# Side-chain chemistry at a nanobody interface with 3-oxoacyl-[acyl-carrier-protein] reductase

The site on this Pseudomonadota 3-oxoacyl-[acyl-carrier-protein] reductase mixes nonpolar helical surface, charged side chains and an exposed strand. A nanobody must cover the nonpolar parts while accommodating polar groups that would otherwise bond to water. All structures and effects on binding described here are computed from modelled complexes, not measured.

Target sequence: MNPQISSWHDKRVWVIGASTGIGAATAQKLLAQGARVALSARRPELLAMVADGHPNALIAVLDIVDHASVSAAHTLIMQQWQGIDLVLIIAGGYHEMRADSFDLSAAYRLIDLNIRGTYNCLDLVLPTLLAQGNGGIGIVASVAGYSGLPKALIYGPTKAALINLCESLYIDLHPRGIGAYLINPGFVETPLTAGNDFPMPAMISANEAAQELLHGLERGQFHIHFPRRFTNILRILRLLPYRLYFWLIHKGTGL

Starting nanobody: QVQLVESVGGLVQPGDSLRLSCAASGPISSSTPLAWFRQVPGKEREFVSHILDEEHTRYADSVEGRFTISRDSAKRTVYLQMNTLAPEDTAAYYCAAIKYEIPNGVVAKRIYSWGQGTLVTVSS

Here is the predicted structure of the unmutated complex.
């Protein structure tokens, strides 16, 4: 178990992927609760709107696939805060893909964003947290990383890699008093334009996701997953023999 | 210099809807947030809503769920759809352009252009 957080007041939280979705909602809730929040993403105009002039907000523009930009953002934050209490890596992307539409270029872009980008962040964050001997790091993966799902030919494997990474981070960091948090949301809202034939109950709003994420951090959970009814079903499916697993996935998705 | 021109407001009854528009001209980009403020006589202007794009909107608590802000595809016209109007919504409504500056990572928000305002009256 990770250390509990009883108050966000004056906590120094770096939210990477803060311009949209769960990241934006999380940054806003943290600011409202008195945290000092560094907001990072590619587009400064989006970050500025999320922060909306809040005095505790710090904008640190970066592109996670560009290591130099992550290094520059880290330098800015350390100059202002001289330490970090929590880093949340929420940045990532999704690209729907099935075997009959395999696109190698899109696959490499998603791997670069979800995996390589995460490692770029780790390169800057881990030495900082280890030198401090305190703090924590949270990484947003996905329920799609638990087991193979339709339409997630590349996305699922990248999120599975992040799940495994978080487990390893916990093993290494827990003895050092440093928190490691795995955050697995259900499928995120925004049904793009393509008629959604993948069944719910993965419809969770960014605000609901942010609330559940913060609640899990406050309680010191390692595995923060929500909504729990849906995610627990998927966790149980991981234990099934493949014949039953594939039959149930087909029955539940129609794919 | 950015110039903002609001549509004509109106007189409506409680429960009615009204749609305001604001046309922006001059040096404005799709990255320039546009906003609506309102002012009841004798009080300070208060924030109503702002928008950068369809995924980046914000509303004051007093209007959330009733008002919807939107922006055209050319991003030069902003709209405020006001539903379920009540007498307390009576005010002069102003369109505004927001500028965010980020010196050394710190956000400074200011309104650098205001429209002339348009009166919306909801009969009591």
């Amino acid at each position: 178990m990770n250390p509990q957080i009883s108050s966000w007041h004056d906590k120094r939280v770096w939210v990477i992927g803060a311009s949209t979705g769960i990241g934006a909602a999380t940054a806003q809730k943290l600011l409202a609760q008195g945290a000092r929040v560094a907001l990072s993403a590619r587009r400064p105009e989006l970050l500025a709107m999320v922060a909306d002039g809040h005095p505790n907000a710090l904008i640190a523009v970066l592109d996670i696939v560009d290591h130099a930009s992550v290094s520059a953002a880290h330098t800015l934050i350390m100059q202002q805060w001289q330490g970090i209490d929590l880093v949340l890596i929420i940045a990532g992307g999704y690209h729907e893909m099935r075997a009959d539409s395999f696109d190698l270029s899109a696959a490499y872009r998603l791997i670069d964003l979800n995996i390589r980008g995460t490692y770029n962040c780790l390169d800057l964050v881990l030495p900082t947290l280890l030198a401090q001997g305190n703090g924590g790091i949270g990484i947003v993966a996905s329920v799609a990383g638990y087991s193979g799902l339709p339409k997630a030919l590349i996305y699922g494997p990248t999120k599975a890699a992040l799940i495994n990474l978080c487990e390893s981070l916990y093993i290494d960091l827990h003895p050092r008093g440093i928190g490691a948090y795995l955050i697995n949301p259900g499928f995120v809202e925004t049904p793009l334009t393509a008629g959604n034939d993948f069944p719910m109950p993965a419809m969770i709003s960014a605000n609901e996701a942010a609330q559940e994420l913060l609640h899990g951090l406050e309680r010191g959970q390692f595995h923060i997953h929500f909504p729990r009814r849906f995610t627990n079903i998927l966790r149980i499916l991981r234990l099934l023999p493949y014949r039953l697993y594939f039959w149930l996935i087909h029955k539940g998705t129609g794919l | 210099q950015v110039q903002l021109v609001e549509s004509v407001g109106g007189l409506v009854q409680p429960g009615d809807s009204l749609r305001l528009s604001c046309a922006a001209s001059g040096p404005i980009s799709s990255s320039t947030p546009l906003a609506w403020f309102r002012q009841v006589p004798g009080k300070e202007r208060e924030f109503v809503s702002h928008i950068l794009d369809e995924e980046h909107t914000r509303y004051a608590d007093s209007v959330e769920g009733r008002f919807t802000i939107s922006r055209d595809s050319a991003k030069r016209t902003v709209y405020l759809q006001m539903n379920t109007l009540a007498p307390e919504d009576t005010a002069a409504y102003y369109c505004a352009a927001i500028k965010y500056e980020i010196p050394n990572g710190v956000v400074a928000k200011r309104i650098y252009s205001w429209g002339q305002g348009t009166l919306v009256t909801v009969s009591s």

Numbering is sequential along each chain rather than by an antibody scheme. Every swap is in the binder, and target residues are identified as such.

## 1. Asp53Pro, Gly105Asp, Lys109Ser

Asp53 in CDR2 has no steady contact. In CDR3, Gly105 forms a backbone hydrogen bond with target Ile59, and Lys109 a salt bridge with target Asp52. After these swaps, the binder is predicted to hold on far more loosely than the starting design. No reliable pose emerges. Serine cannot keep the salt bridge, but any of the swaps could be responsible.

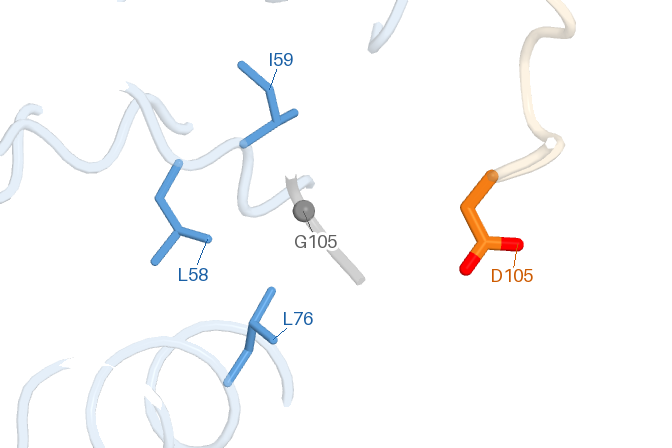
Gly105Asp overlaid on the earlier pose near target Leu58, Ile59 and Leu76, with the old residue gray, the new orange and the target blue. Here and below, any dashes link polar atoms that lie close in one sampled model; some don't hold up in repeat predictions, and the text doesn't count them.

## 2. Ile51Ala

Ile51 in CDR2 only grazes target Met49. According to the model, alanine greatly decreases binding. The complex has no dependable arrangement. So marginal a contact hardly explains this, and isoleucine may instead brace CDR2 from within.

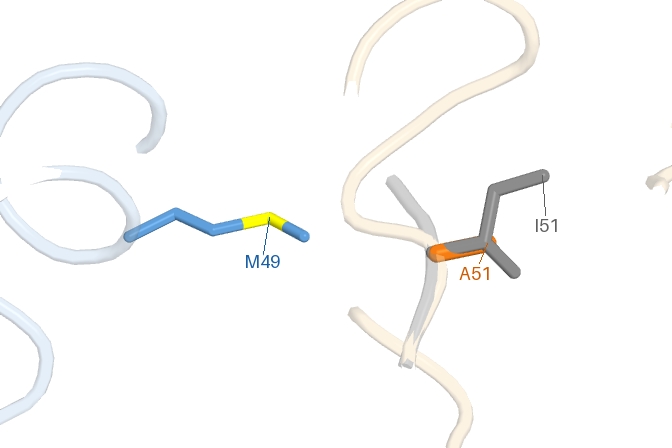
Ile51Ala overlaid on the earlier pose beside target Met49.

## 3. Leu52Tyr, Ile102Phe, Val107Pro

Leu52 rests against target Met49. In CDR3, Ile102 meets target Pro44 and Ile59, and Val107 meets target Ala48, Gly53 and Ile59. Swap in these residues and the predicted result is a much weaker binder. The model cannot place it confidently. Aromatic bulk or proline's constrained backbone may spoil the fit.

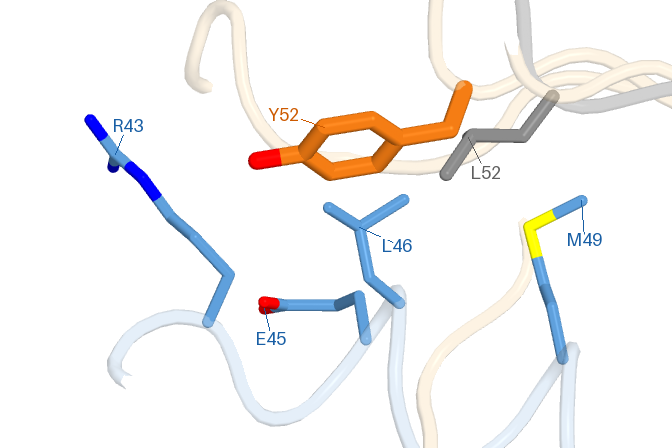
Leu52Tyr near target Arg43, Glu45, Leu46 and Met49.

## 4. Tyr100Asn

Tyr100 in CDR3 lies against target Ala48, Met49 and Asp52, hydrogen-bonding to the last. The variant's complex is modelled as about as tight as the starting one, which is retained. Asparagine keeps only target Ala48, while binder Pro33 gains target Met49 and binder Leu52 gains target Glu45. These contacts may offset the lost ring and hydrogen bond.

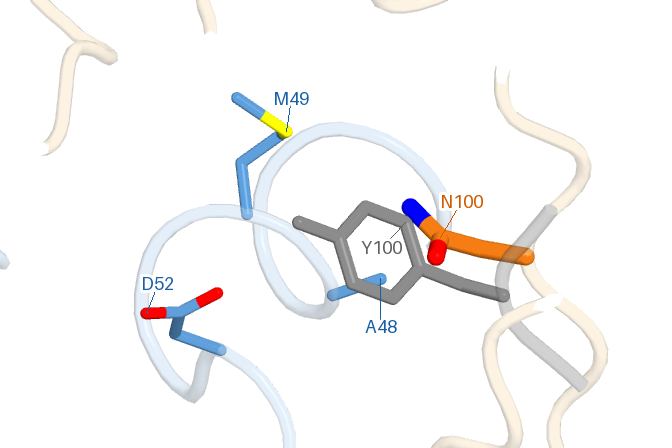
Tyr100Asn beside target Ala48, Met49 and Asp52.

## 5. Leu52Trp

Leu52 contacts target Met49 from CDR2. The tryptophan variant seems, by prediction, to bind about as strongly as the starting design, and is not kept. Its ring spans target Glu45, Leu46 and Met49, while binder His50 gains target Asp52 and binder Arg58 gains target Gln28. There is apparently room for bulk here, but little reward.

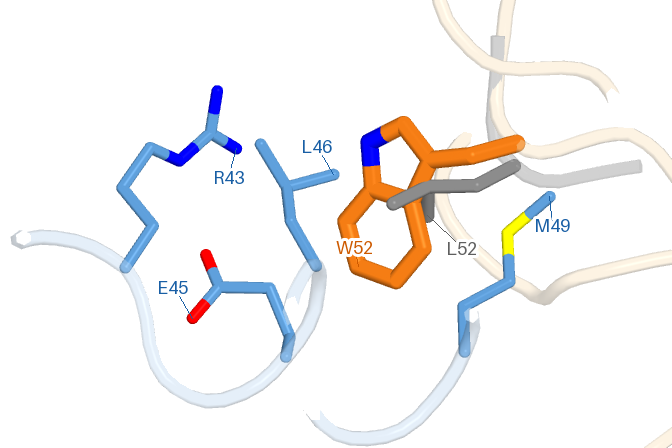
Leu52Trp near target Arg43, Glu45, Leu46 and Met49.

## 6. Ile51Thr, Tyr100Val, Ile102Leu

Ile51 brushes target Met49, Tyr100 covers target Ala48, Met49 and Asp52, and Ile102 touches target Pro44 and Ile59. With these swaps, binding is expected to decrease relative to the starting design. Thr51 has no steady contact, Val100 shifts to target Glu45, and Leu102 keeps only target Ile59. Binder Leu52 gains target Glu45, but binder Val107 loses target Gly53. Thinner CDR3 packing is a plausible cause, though no swap is isolated.

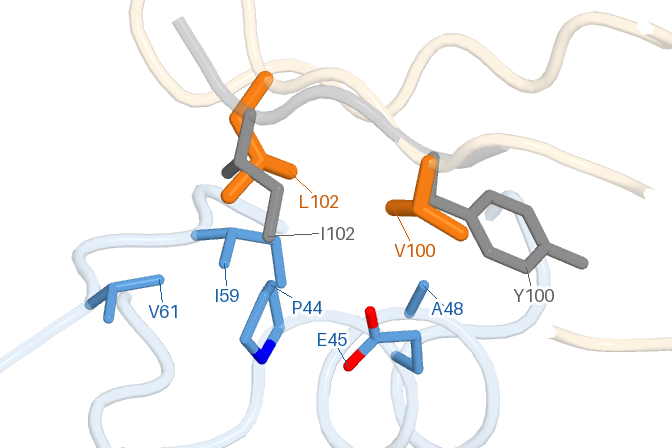
Tyr100Val and Ile102Leu near target Pro44, Glu45, Ala48 and Ile59, with the old binder overlaid on the new pose.

## 7. His56Tyr, Thr57Met, Tyr100Asn

In CDR2, His56 touches target Leu46 and Met49 and hydrogen-bonds to the backbone of target Ser19, while Thr57 skims target Met49. Tyr100 sits on target Ala48, Met49 and Asp52. After these swaps, the predicted hold is far looser than the starting design's. No credible pose remains. Since Tyr100Asn alone is tolerated, suspicion falls on the enlarged CDR2 side chains, alone or in combination with it.

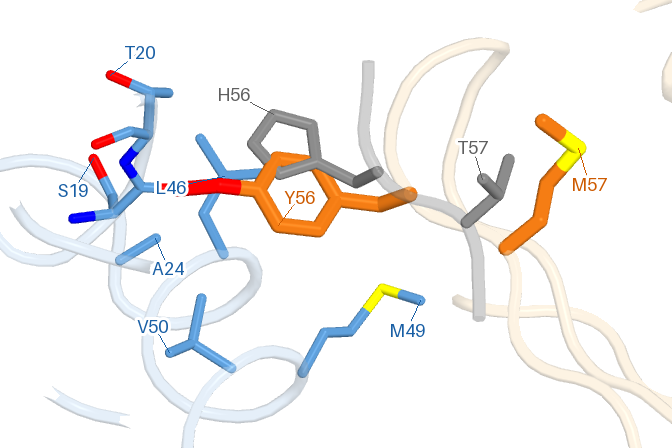
His56Tyr and Thr57Met near target Ser19, Thr20, Leu46 and Met49.

## 8. Glu101Thr

Glu101 in CDR3 has no steady target contact. According to the model, threonine increases binding, making this the best design so far. Thr101 also makes no steady contact, but binder Pro33 gains target Met49 and binder His50 gains target Asp52. The effect appears indirect, perhaps through loop shape or the removal of a negative charge from a binder facing acidic residues.

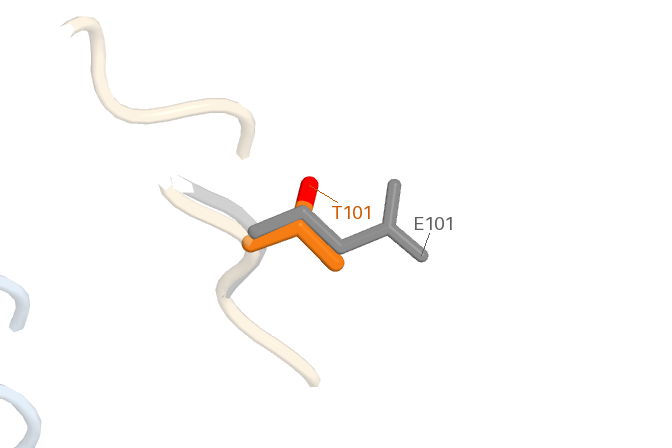
Glu101Thr, with no target residue close enough to draw.

## 9. His50Leu

His50 in CDR2 now touches target Met49 and Asp52. Swap in leucine and the binder is predicted to be much weaker than the best design so far. Its placement becomes uncertain. A flat, polar ring probably suits this boundary between methionine and carboxylate better than a branched hydrocarbon does.

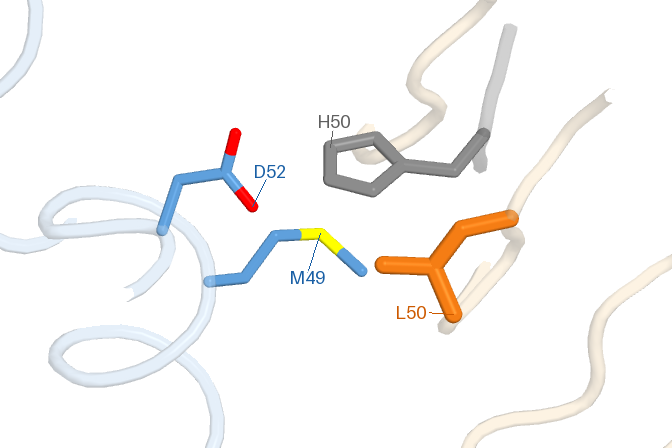
His50Leu beside target Met49 and Asp52.

## 10. Gly105Tyr

Gly105 pairs with target Ile59 through a backbone hydrogen bond. The tyrosine variant's complex is computed to be far less tight than that of the best design so far. The model settles on no convincing pose. With these neighbouring residues, the loop may struggle to accommodate a large side chain.

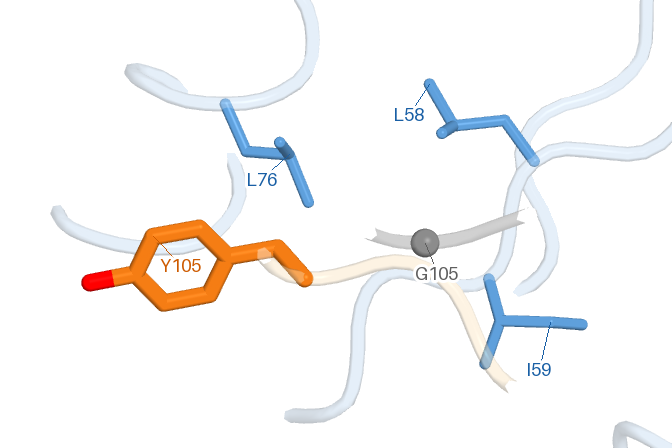
Gly105Tyr near target Leu58, Ile59 and Leu76.

## 11. Val107Ala

Val107 nestles among target Ala48, Gly53 and Ile59. The alanine variant appears in the model to bind far less strongly than the best design so far. Ala107 only grazes target Gly53 and Ile59, suggesting that valine's methyl groups are needed to fill the space between helix and strand.

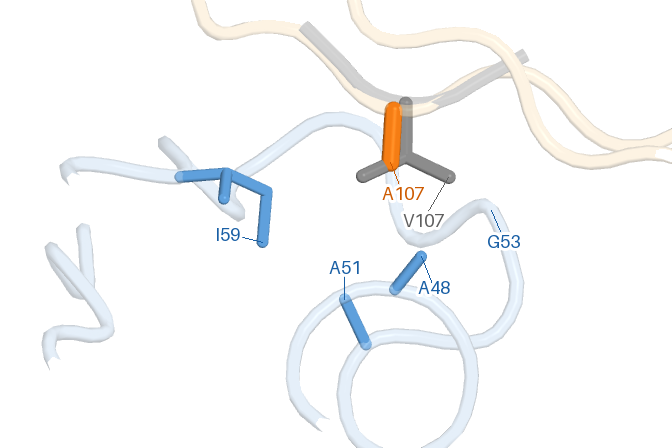
Val107Ala among target Ala48, Ala51, Gly53 and Ile59.

## 12. Gly105Tyr, Val106Arg, Ala108Lys

In CDR3, Gly105 bonds to the backbone of target Ile59, Val106 brushes target Ala57, and Ala108 has no steady contact. With these swaps, binding is expected to increase, and they join Glu101Thr in the best design so far.

Tyr105 keeps the backbone bond and reaches target Leu76, Arg106 hydrogen-bonds to target Gln80, and Lys108 has no steady partner. Binder Val107 gains target Ala51. Meanwhile, binder His50 loses target Asp52, and binder His56 loses target Ser19 and Met49. Given the predicted loss from Gly105Tyr alone, tyrosine apparently depends on one or both accompanying swaps, perhaps because arginine steadies the loop.

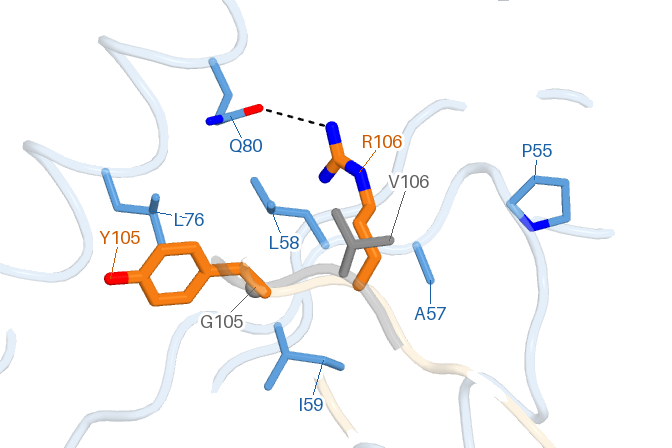
Gly105Tyr and Val106Arg near target Ala57, Ile59, Leu76 and Gln80.

## 13. Leu52Val

Leu52 still rests on target Met49. After the swap to valine, the binder is predicted to hold on far more loosely than the best design so far. Valine keeps that contact, and binder His56 regains target Met49, so the contacts do not explain the loss. With tryptophan tolerated earlier, valine's short reach or branching beside the backbone may be responsible.

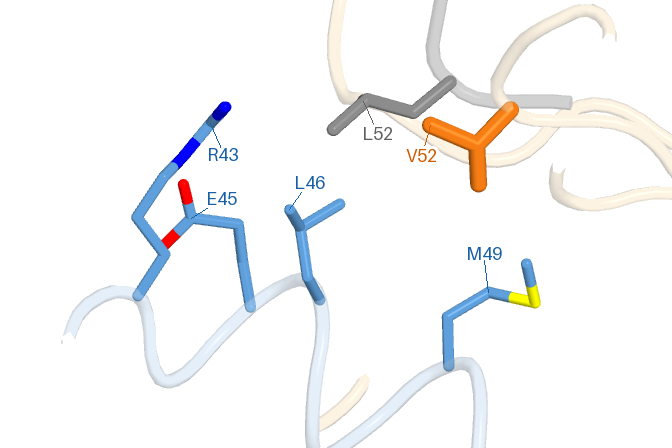
Leu52Val near target Arg43, Glu45, Leu46 and Met49.

## 14. Arg58Phe

Arg58 in CDR2, initially salt-bridged to target Asp52, now only skims target Gln28. According to the model, phenylalanine leaves binding essentially unaffected, and it is not adopted. The ring meets target Met49 and Val50, while binder His50 touches target Asp52 and hydrogen-bonds to the backbone of target Met49. These gains may merely balance the loss of arginine's charge.

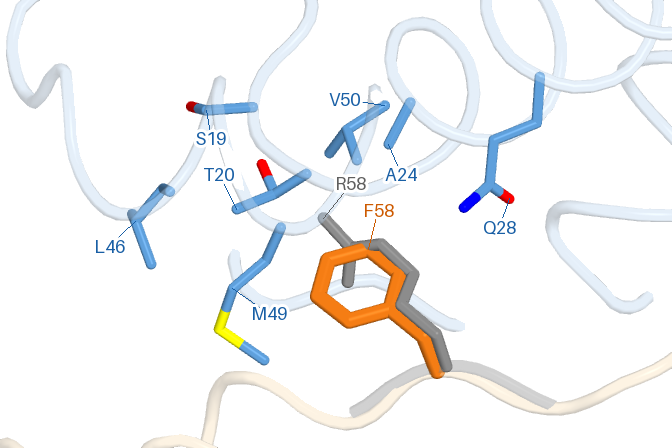
Arg58Phe near target Gln28, Leu46, Met49 and Val50.

## 15. Ser30Asp

Ser30 in CDR1 has no steady target contact. Swap in aspartate and the binder is predicted to perform much like the best design so far, which is retained. Asp30 also lacks a partner, so its charge probably stays in solvent.

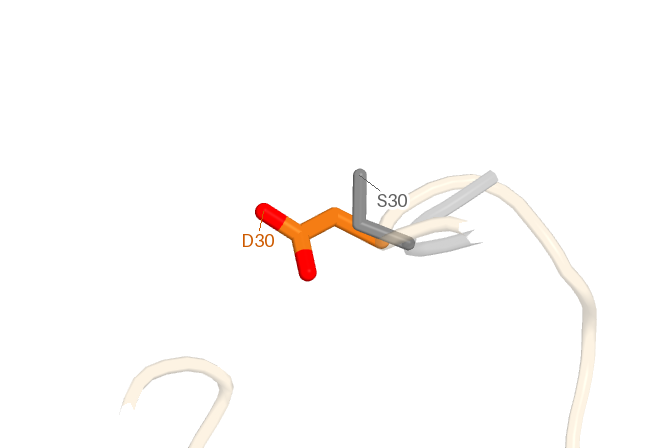
Ser30Asp, with no target residue close enough to draw.

## What the target asks of a binder

The best design overall is variant 12, carrying Glu101Thr, Gly105Tyr, Val106Arg and Ala108Lys. Its interface is confidently modelled, and its predicted binding is far stronger than the starting design's.

Final sequence: QVQLVESVGGLVQPGDSLRLSCAASGPISSSTPLAWFRQVPGKEREFVSHILDEEHTRYADSVEGRFTISRDSAKRTVYLQMNTLAPEDTAAYYCAAIKYTIPNYRVKKRIYSWGQGTLVTVSS

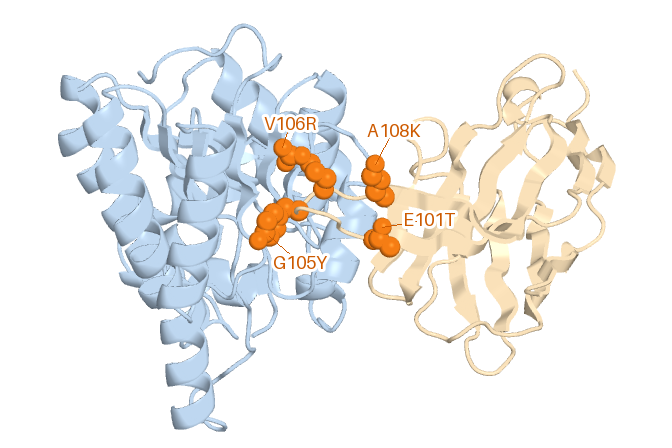
The final complex, with the target pale blue, the binder pale orange and the changed side chains as orange spheres.

The predictions favor a binder that surrounds target Met49, here with Pro33, His50, Leu52 and Tyr100, and covers target Ile59 and Ala48 with the branched nonpolar Ile102 and Val107. Binder position 50 suits a polar ring, and 52 a hydrophobic side chain at least as long as leucine. Binder Lys109 supplies the positive partner for target Asp52, although it is never tested alone. Position 105 pairs with the backbone of target Ile59, and tyrosine there is favored only alongside Arg106 and Lys108. Threonine is preferred to glutamate at binder position 101.

The predictions argue against shrinking binder Ile51, Leu52 or Val107, replacing His50 with leucine, or introducing Tyr105 alone. Binder positions 30, 58 and 100 tolerate the single swaps tried, and added contacts at 52 or 58 bring no predicted gain.